How does a small protein grip a surface where oily side chains sit among charged ones? Covering hydrophobic groups is generally favorable, but every polar group that loses its water along the way needs a new partner. That is the problem posed by this largely helical site on the pyrimidine 5'-nucleotidase YjjG from Anaerostipes.

The target sequence: MAILFDVDDTLYDVSIPFCSACDKVFKEKYSIPSIDLFLAGRIHDIPVVDRIRKAFSKFGIQITESEVMEFHEVYRGEQTKITLTEGMKNVLEFCRQEGIFTGIITNGFSRAQWNKVKSLHLEEWIPRSHIIVSGDEGVRKPDPGIFKLAEQRFGLDMKDTWFIGDTYATDICGAIAAGWKSIWLNRRQDILPDGKTSPDYTVSDEEGLLNILLSK

The starting design, a minibinder of 66 residues: GVDFSAAFEEIPKLEVEDMDDAEEAYDRYLKKHGVDNFKSPEAKKKSFRRFFRFFLREYGRRNGLN

A model of the two together, with the target as the first chain:
């Protein structure tokens, strides 16, 4: 049995650094709660600087380039403070105690994602050699090629390999296309699109995730 | 004049779309074009701010924000 994880919004709560940066940059200028900006700007596969611009646009506000630059600088600083959720610490500790192979497949720029690995102290549970960053490989989820790369690199049996991620369109679609098993950690209660293949399991939190892993 | 439009064409789409680190995109551009002659860290930061504004305008145009 092997289990590979996404990082963003799977191992840590992405809203925390985002909302902290919003509070520092925008709270005194605008009356929009930072969580509302986060939810309005929750758009996959675009840069955070466009997510914040789109979020404000939904409230009828066009923020300045200077404000976006300040937000980016503060957000980068807040990302150095990210921590694993307590539930994911429990999941990773369970995997370590059971001798389950663990790894990571994460989309993003090499430096940005390796900084998250460092900030989360992930190497305490998952060796650096088990971590695949799309920016290092030139291929990204949902392309099954990055999953097959992990499969070959680690000698995984696809029929006994699980991918756990929060994003259906990348994590779950990619795992299914690669022939892996999948658990959708659907924290944000996203709706499965019509006509799309269901993951093997869907859970809303780490307690649900751990219960599935305990049943194996 | 530095023409940053090449940064978008030379950076794979996947990396630009996942850009949480605009400084990493800028550093890749500098390396590709052999630019390393800044007078000071402050001069490099000023150059990065010009890159950042160009990036926002070009990416915003691609995503319908302008």
């Amino acid at each position: 049995m092997a289990i590979l994880f996404d990082v963003d919004d799977t191992l840590y709560d992405v809203s925390i650094p985002f909302c902290s940066a919003c509070d520092k940059v925008f709270k005194e200028k605008y009356s929009i709660p930072s969580i509302d900006l986060f939810l309005a700007g929750r758009i996959h596969d675009i840069p955070v600087v466009d997510r914040i611009r789109k979020a404000f646009s939904k409230f009828g506000i066009q923020i300045t380039e200077s404000e976006v630059m300040e937000f980016h600088e503060v957000y980068r600083g807040e990302q150095t403070k990210i921590t694993l959720t307590e539930g994911m610490k429990n999941v990773l500790e369970f995997c370590r105690q059971e001798g389950i192979f663990t790894g990571i497949i994460t989309n993003g720029f090499s430096r940005a994602q390796w900084n998250k690995v460092k900030s989360l102290h992930l190497e305490e549970w998952i060796p650096r050699s088990h971590i695949i960053v799309s920016g290092d490989e030139g291929v990204r989820k949902p392309d099954p090629g990055i999953f097959k790369l992990a499969e070959q690199r680690f000698g995984l049996d696809m029929k006994d390999t699980w991918f756990i991620g929060d994003t259906y369109a990348t994590d779950i679609c990619g795992a299914i296309a690669a022939g892996w098993k999948s658990i959708w950690l659907n924290r944000r209660q996203d709706i499965l699109p019509d006509g799309k293949t269901s993951p093997d399991y869907t859970v809303s939190d780490e307690e649900g995730l751990l219960n599935i892993l305990l049943s194996k | 004049g530095v023409d940053f439009s090449a940064a978008f064409e030379e950076i794979p789409k996947l990396e630009v779309e996942d850009m949480d680190d605009a400084e990493e995109a800028y550093d890749r551009y500098l390396k590709k074009h052999g630019v390393d002659n800044f007078k000071s860290p402050e001069a490099k930061k000023k150059s990065f701010r010009r890159f950042f504004r160009f990036f926002l305008r070009e990416y915003g145009r691609r995503n319908g924000l302008n």

Every structure and binding outcome described here is computed rather than measured. In each round, a script mutates the incumbent, meaning the best binder so far.

Round 1: what does Asp20His do in the binder's second helix?

Prediction: It is expected to hurt. The mutation trades a negative charge for a mostly neutral ring, but neither version has a reliable placement on the target, so contacts cannot explain the result.

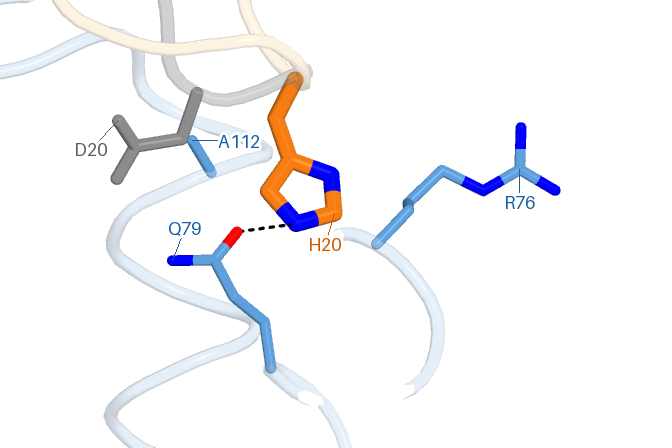
Asp20His near target Arg76, Gln79 and Ala112, with the old binder laid onto the new pose, the old side chain gray, the new one orange and target residues blue. Each close-up shows one of several predicted models, with close polar atoms joined by dashes; the description keeps to bonds found in a majority of the models.

Round 2: how does Asn66Arg fare at the binder's C-terminus?

Prediction: It is tolerated, with no clear gain. The added positive charge leaves the binder's position just as uncertain, and the starting design remains the incumbent.

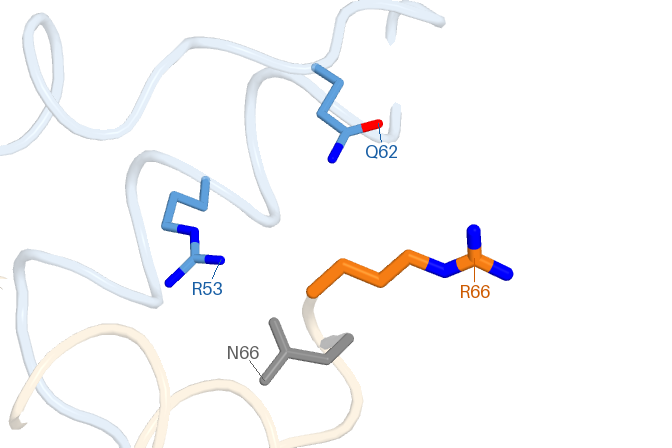
Asn66Arg with target Arg53 and Gln62.

Round 3: what comes of combining Glu17Ser in a loop, Asp21Glu in the second helix and Tyr59Gln in the third?

Prediction: Together they are predicted to be damaging, and are dropped. One acid disappears, another lengthens and an aromatic ring becomes an amide. With no dependable complex before or after, none can be singled out.

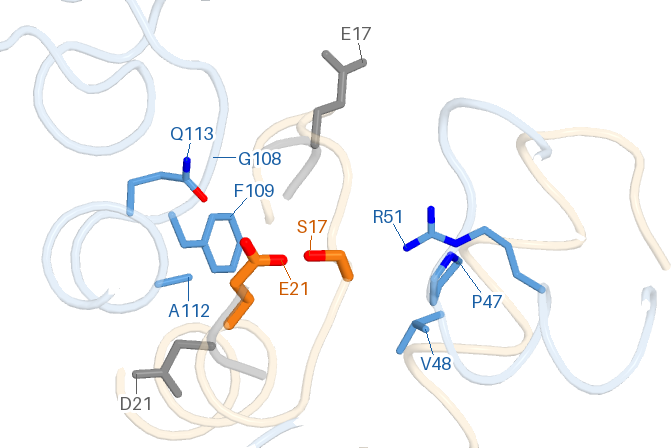
Glu17Ser and Asp21Glu near target Pro47, Val48, Phe109 and Ala112, with the old binder overlaid on the new pose.

Round 4: what about Asn66Trp at the C-terminus?

Prediction: This mutation is expected to hurt. Like arginine, the large aromatic side chain produces no well-defined complex, so the structural cause is unclear.

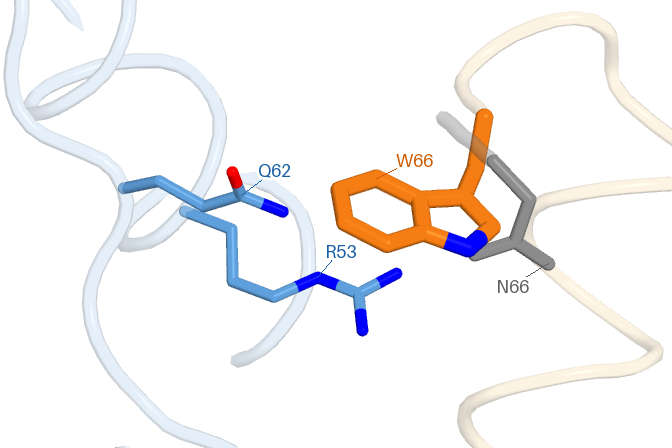
Asn66Trp with target Arg53 and Gln62.

Round 5: what does Asp21Glu do alone?

Prediction: It is predicted to stabilize the complex greatly, and this variant becomes the incumbent. The binder, previously hard to place, now has a defined position. Its Glu21 hydrogen-bonds to the backbone of target Phe109 and rests against Phe109 and Ala112.

Glutamate has the same charge as aspartate but an extra methylene, which plausibly lets it reach that backbone. It is also generally more comfortable in a helix. The same mutation appears in round 3, so one or both of its companions there apparently cancel the benefit.

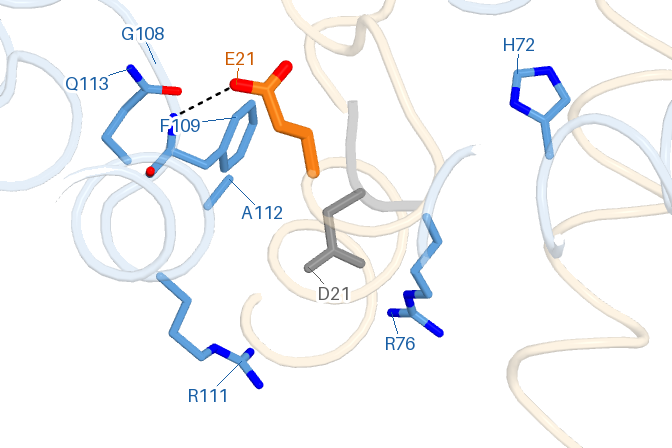
Asp21Glu with target residues including Gly108, Phe109 and Ala112.

Round 6: how does Glu24Tyr fare, a turn farther along the second helix?

Prediction: It is expected to hurt badly. In the incumbent, Glu24 lies against target Phe109, Ser110 and Arg111 and hydrogen-bonds to the backbone of Ser110 and Arg111. With tyrosine, the binder loses its defined position. These target residues sit at the start of a helix, where free backbone NH groups typically welcome a carboxylate. A bulky, neutral phenol is probably a poor substitute.

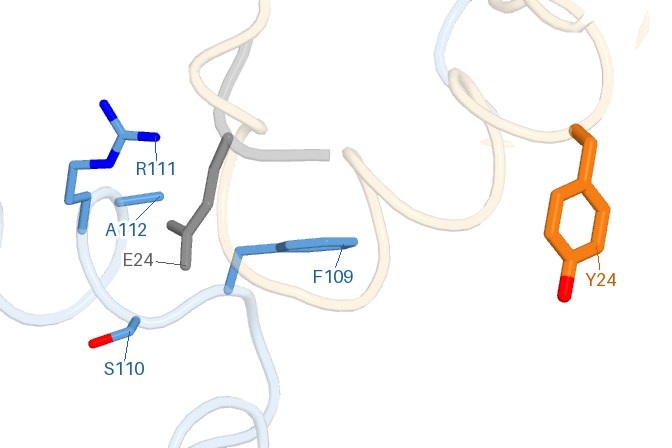
Glu24Tyr, overlaid on the earlier pose, with target Phe109, Ser110, Arg111 and Ala112.

Round 7: what follows from Ala25Trp in the second helix, with Phe52Asn and Arg53His in the third?

Prediction: The set is predicted to destabilize the complex severely. Beforehand, binder Ala25 touches target Phe109, binder Phe52 nestles among target Val49, Met69 and His72, and binder Arg53 lies along target Glu65 and Met69. Afterward, no trustworthy arrangement remains. Crowding by tryptophan, loss of the phenyl ring and loss of arginine's reach and charge are all possible causes.

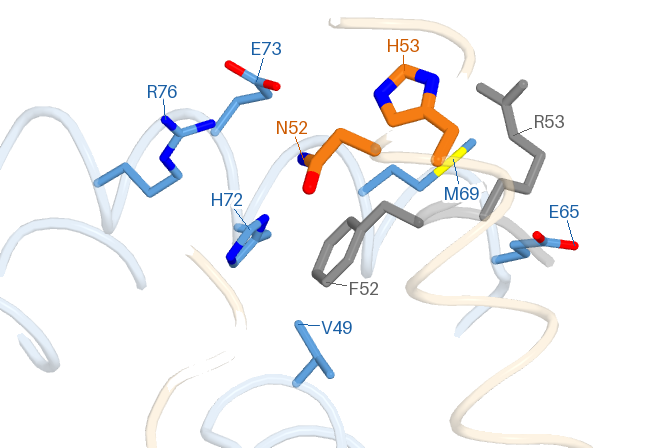
Arg53His and Phe52Asn near target Val49, Glu65, Met69 and His72.

Round 8: what is the effect of Leu14Gln, in the loop before the second helix?

Prediction: It is predicted to be advantageous, and joins Asp21Glu in the incumbent. Leu14 only grazes target Ile46 and Pro47, and glutamine makes no consistent contact, so the interface does not explain the gain. A polar side chain may simply suit a position that stays largely in water.

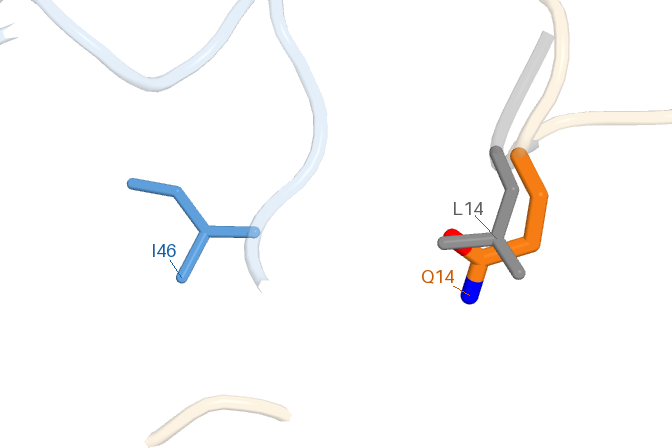
Leu14Gln with target Ile46.

Round 9: what happens with Glu17Ala and Asp18Glu in that loop, plus Glu24Asp in the second helix?

Prediction: The combination is expected to be very damaging. In the incumbent, Glu17 leans on target Val48 and Asp18 hydrogen-bonds to target Gln79, while Glu24 bonds to the target backbone at Ser110, Arg111 and Ala112. The variant cannot be placed reliably. Shortening residue 24 could pull its carboxylate out of reach, mirroring round 5, but the loop mutations may matter as much.

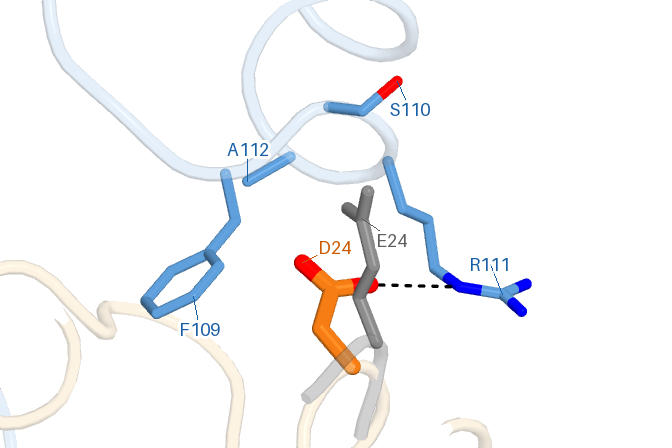
Glu24Asp with target Phe109, Ser110, Arg111 and Ala112.

Round 10: how does the design respond to Glu23Lys in the second helix?

Prediction: A large destabilization of the complex is predicted. Binder Glu23 forms a salt bridge with target Arg76, and with lysine the docking becomes uncertain. The likely reason is electrostatic, since reversing the charge turns an attraction into a repulsion.

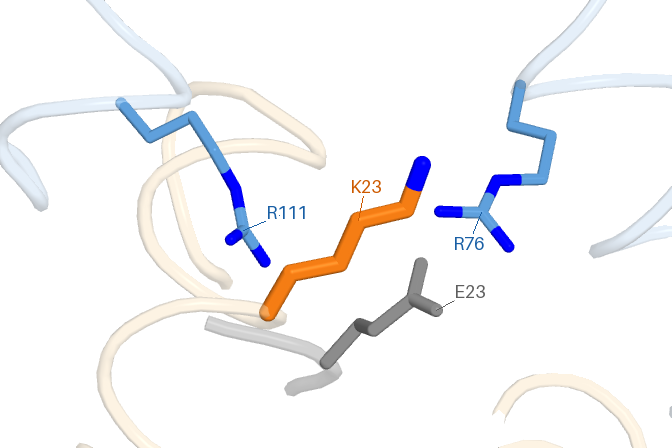
Glu23Lys, overlaid on the earlier pose, with target Arg76 and Arg111.

Round 11: what do Asp20Asn and Arg28Gln in the second helix do alongside Tyr59Leu in the third?

Prediction: They are expected to help, and all three enter the incumbent. Binder residue 20 stays against target Arg76, exchanging a salt bridge for a hydrogen bond. Gln28 only brushes target Phe109, where arginine made fuller contact, and Leu59 takes over tyrosine's place against target Pro47. Elsewhere, binder Glu24 loses its packing with target Ser110, as does binder Leu56 with target Val49.

These contacts offer no obvious reason for the gain, and no single mutation can take the credit. They do suggest that a charge at 20 and an aromatic ring at 59 are dispensable in this setting.

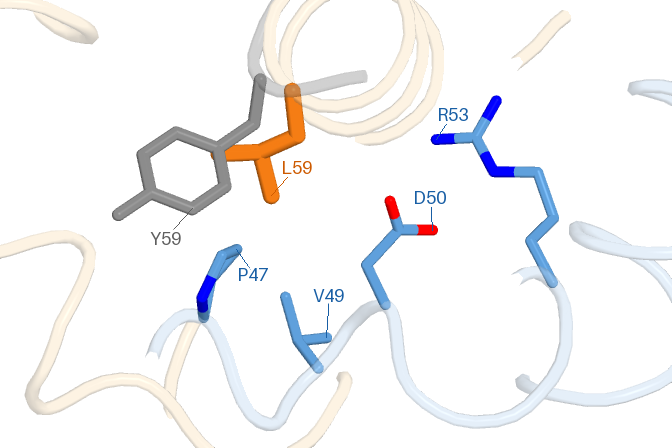
Tyr59Leu with target Pro47, Val49, Asp50 and Arg53.

Round 12: what results from Glu17Ser in the loop, Ala22Gly in the second helix and Leu59Gln in the third?

Prediction: This trio is predicted to be highly damaging. Binder Glu17 and Leu59 had been resting on target Val48 and Pro47, respectively, and the variant finds no convincing fit. Ala22 has no lasting contact with the target, though flexible glycine could weaken its helix. Any of the three might be responsible.

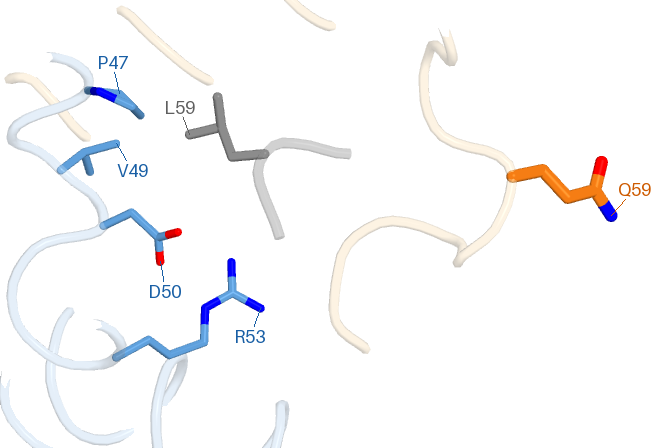
Leu59Gln, overlaid on the earlier pose, with target Pro47, Val49, Asp50 and Arg53.

Round 13: what does Arg49Lys do in the third helix?

Prediction: It is expected to hurt a great deal. Binder Arg49 makes a salt bridge with target Glu73, and although lysine keeps the charge, the complex is no longer well defined. Arginine reaches farther and spreads its hydrogen-bond donors across a flat guanidinium group, so this pairing may depend on geometry as well as charge.

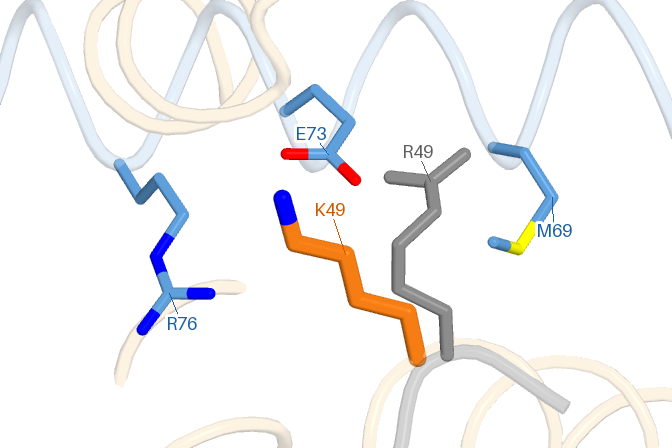
Arg49Lys, overlaid on the earlier pose, with target Met69, Glu73 and Arg76.

Round 14: how does Leu59Gln fare alone?

Prediction: It is predicted to destabilize the complex sharply. Leucine sits against target Pro47, whereas glutamine leaves the binder without a clear placement. Both tyrosine and leucine can offer the proline ring a nonpolar face, which an amide presumably cannot match. This mutation could suffice to explain round 12, and may contribute to round 3.

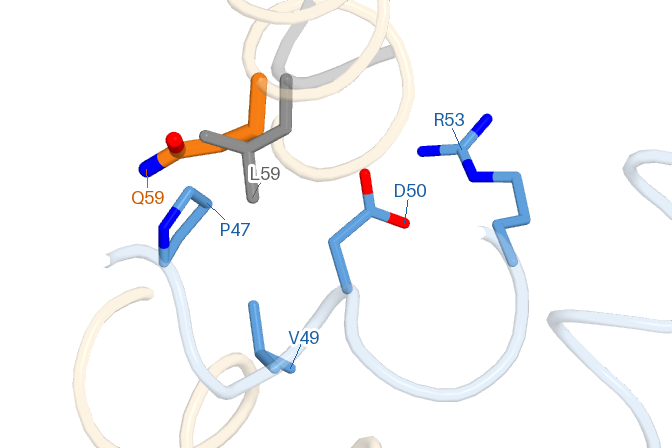
Leu59Gln alone, overlaid on the earlier pose, near target Pro47 and Val49.

Round 15: what is the effect of Phe52Met in the third helix?

Prediction: Severe damage is expected, and the incumbent stands. Binder Phe52 contacts target Val49, Met69 and His72, while the methionine variant has no secure position. Since methionine is also hydrophobic, this patch seems to need the breadth and rigidity of a ring, consistent with the asparagine variant in round 7.

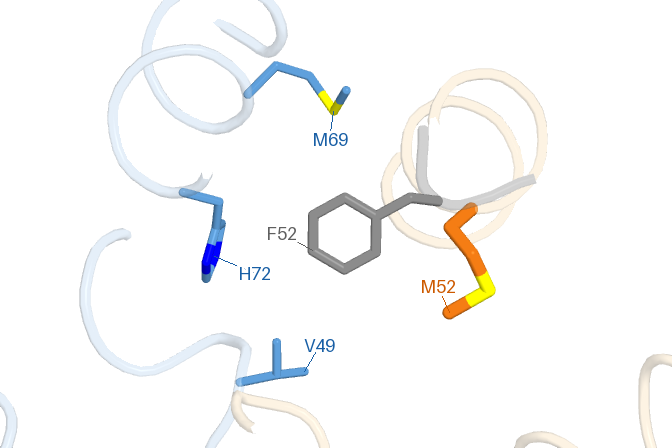
Phe52Met, overlaid on the earlier pose, with target Val49, Met69 and His72.

The best design overall is the incumbent from round 11, carrying Leu14Gln, Asp20Asn, Asp21Glu, Arg28Gln and Tyr59Leu. It is predicted to be far better than the starting design, with a confidently modelled interface.

Its sequence: GVDFSAAFEEIPKQEVEDMNEAEEAYDQYLKKHGVDNFKSPEAKKKSFRRFFRFFLRELGRRNGLN

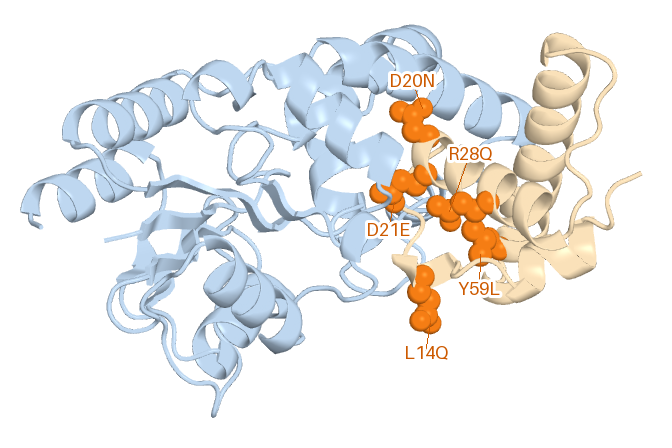
The whole final complex, with the target pale blue, the binder pale orange and the side chains that differ from the start as orange spheres.

For this target, the predictions favor a binder whose second helix presents glutamates at 21 and 24 to the target backbone from Phe109 to Ala112, with an acid at 23 facing target Arg76. On the third helix they favor arginine at 49 opposite target Glu73, phenylalanine at 52 against target Val49, Met69 and His72, and a nonpolar surface at 59 for target Pro47. Binder position 14 does better with glutamine than leucine. The final model also has salt bridges from binder Glu15 to target Arg140, binder Asp27 to target Arg111, and binder Arg53 and Arg57 to target Glu65, though none is tested in isolation.

The predictions argue against a shorter acid at 21, a positive charge at 23, a bulky ring at 24 and a polar amide at 59. They also caution against seemingly conservative swaps such as lysine at 49 or methionine at 52, because this site appears to select for length and shape as well as chemical class.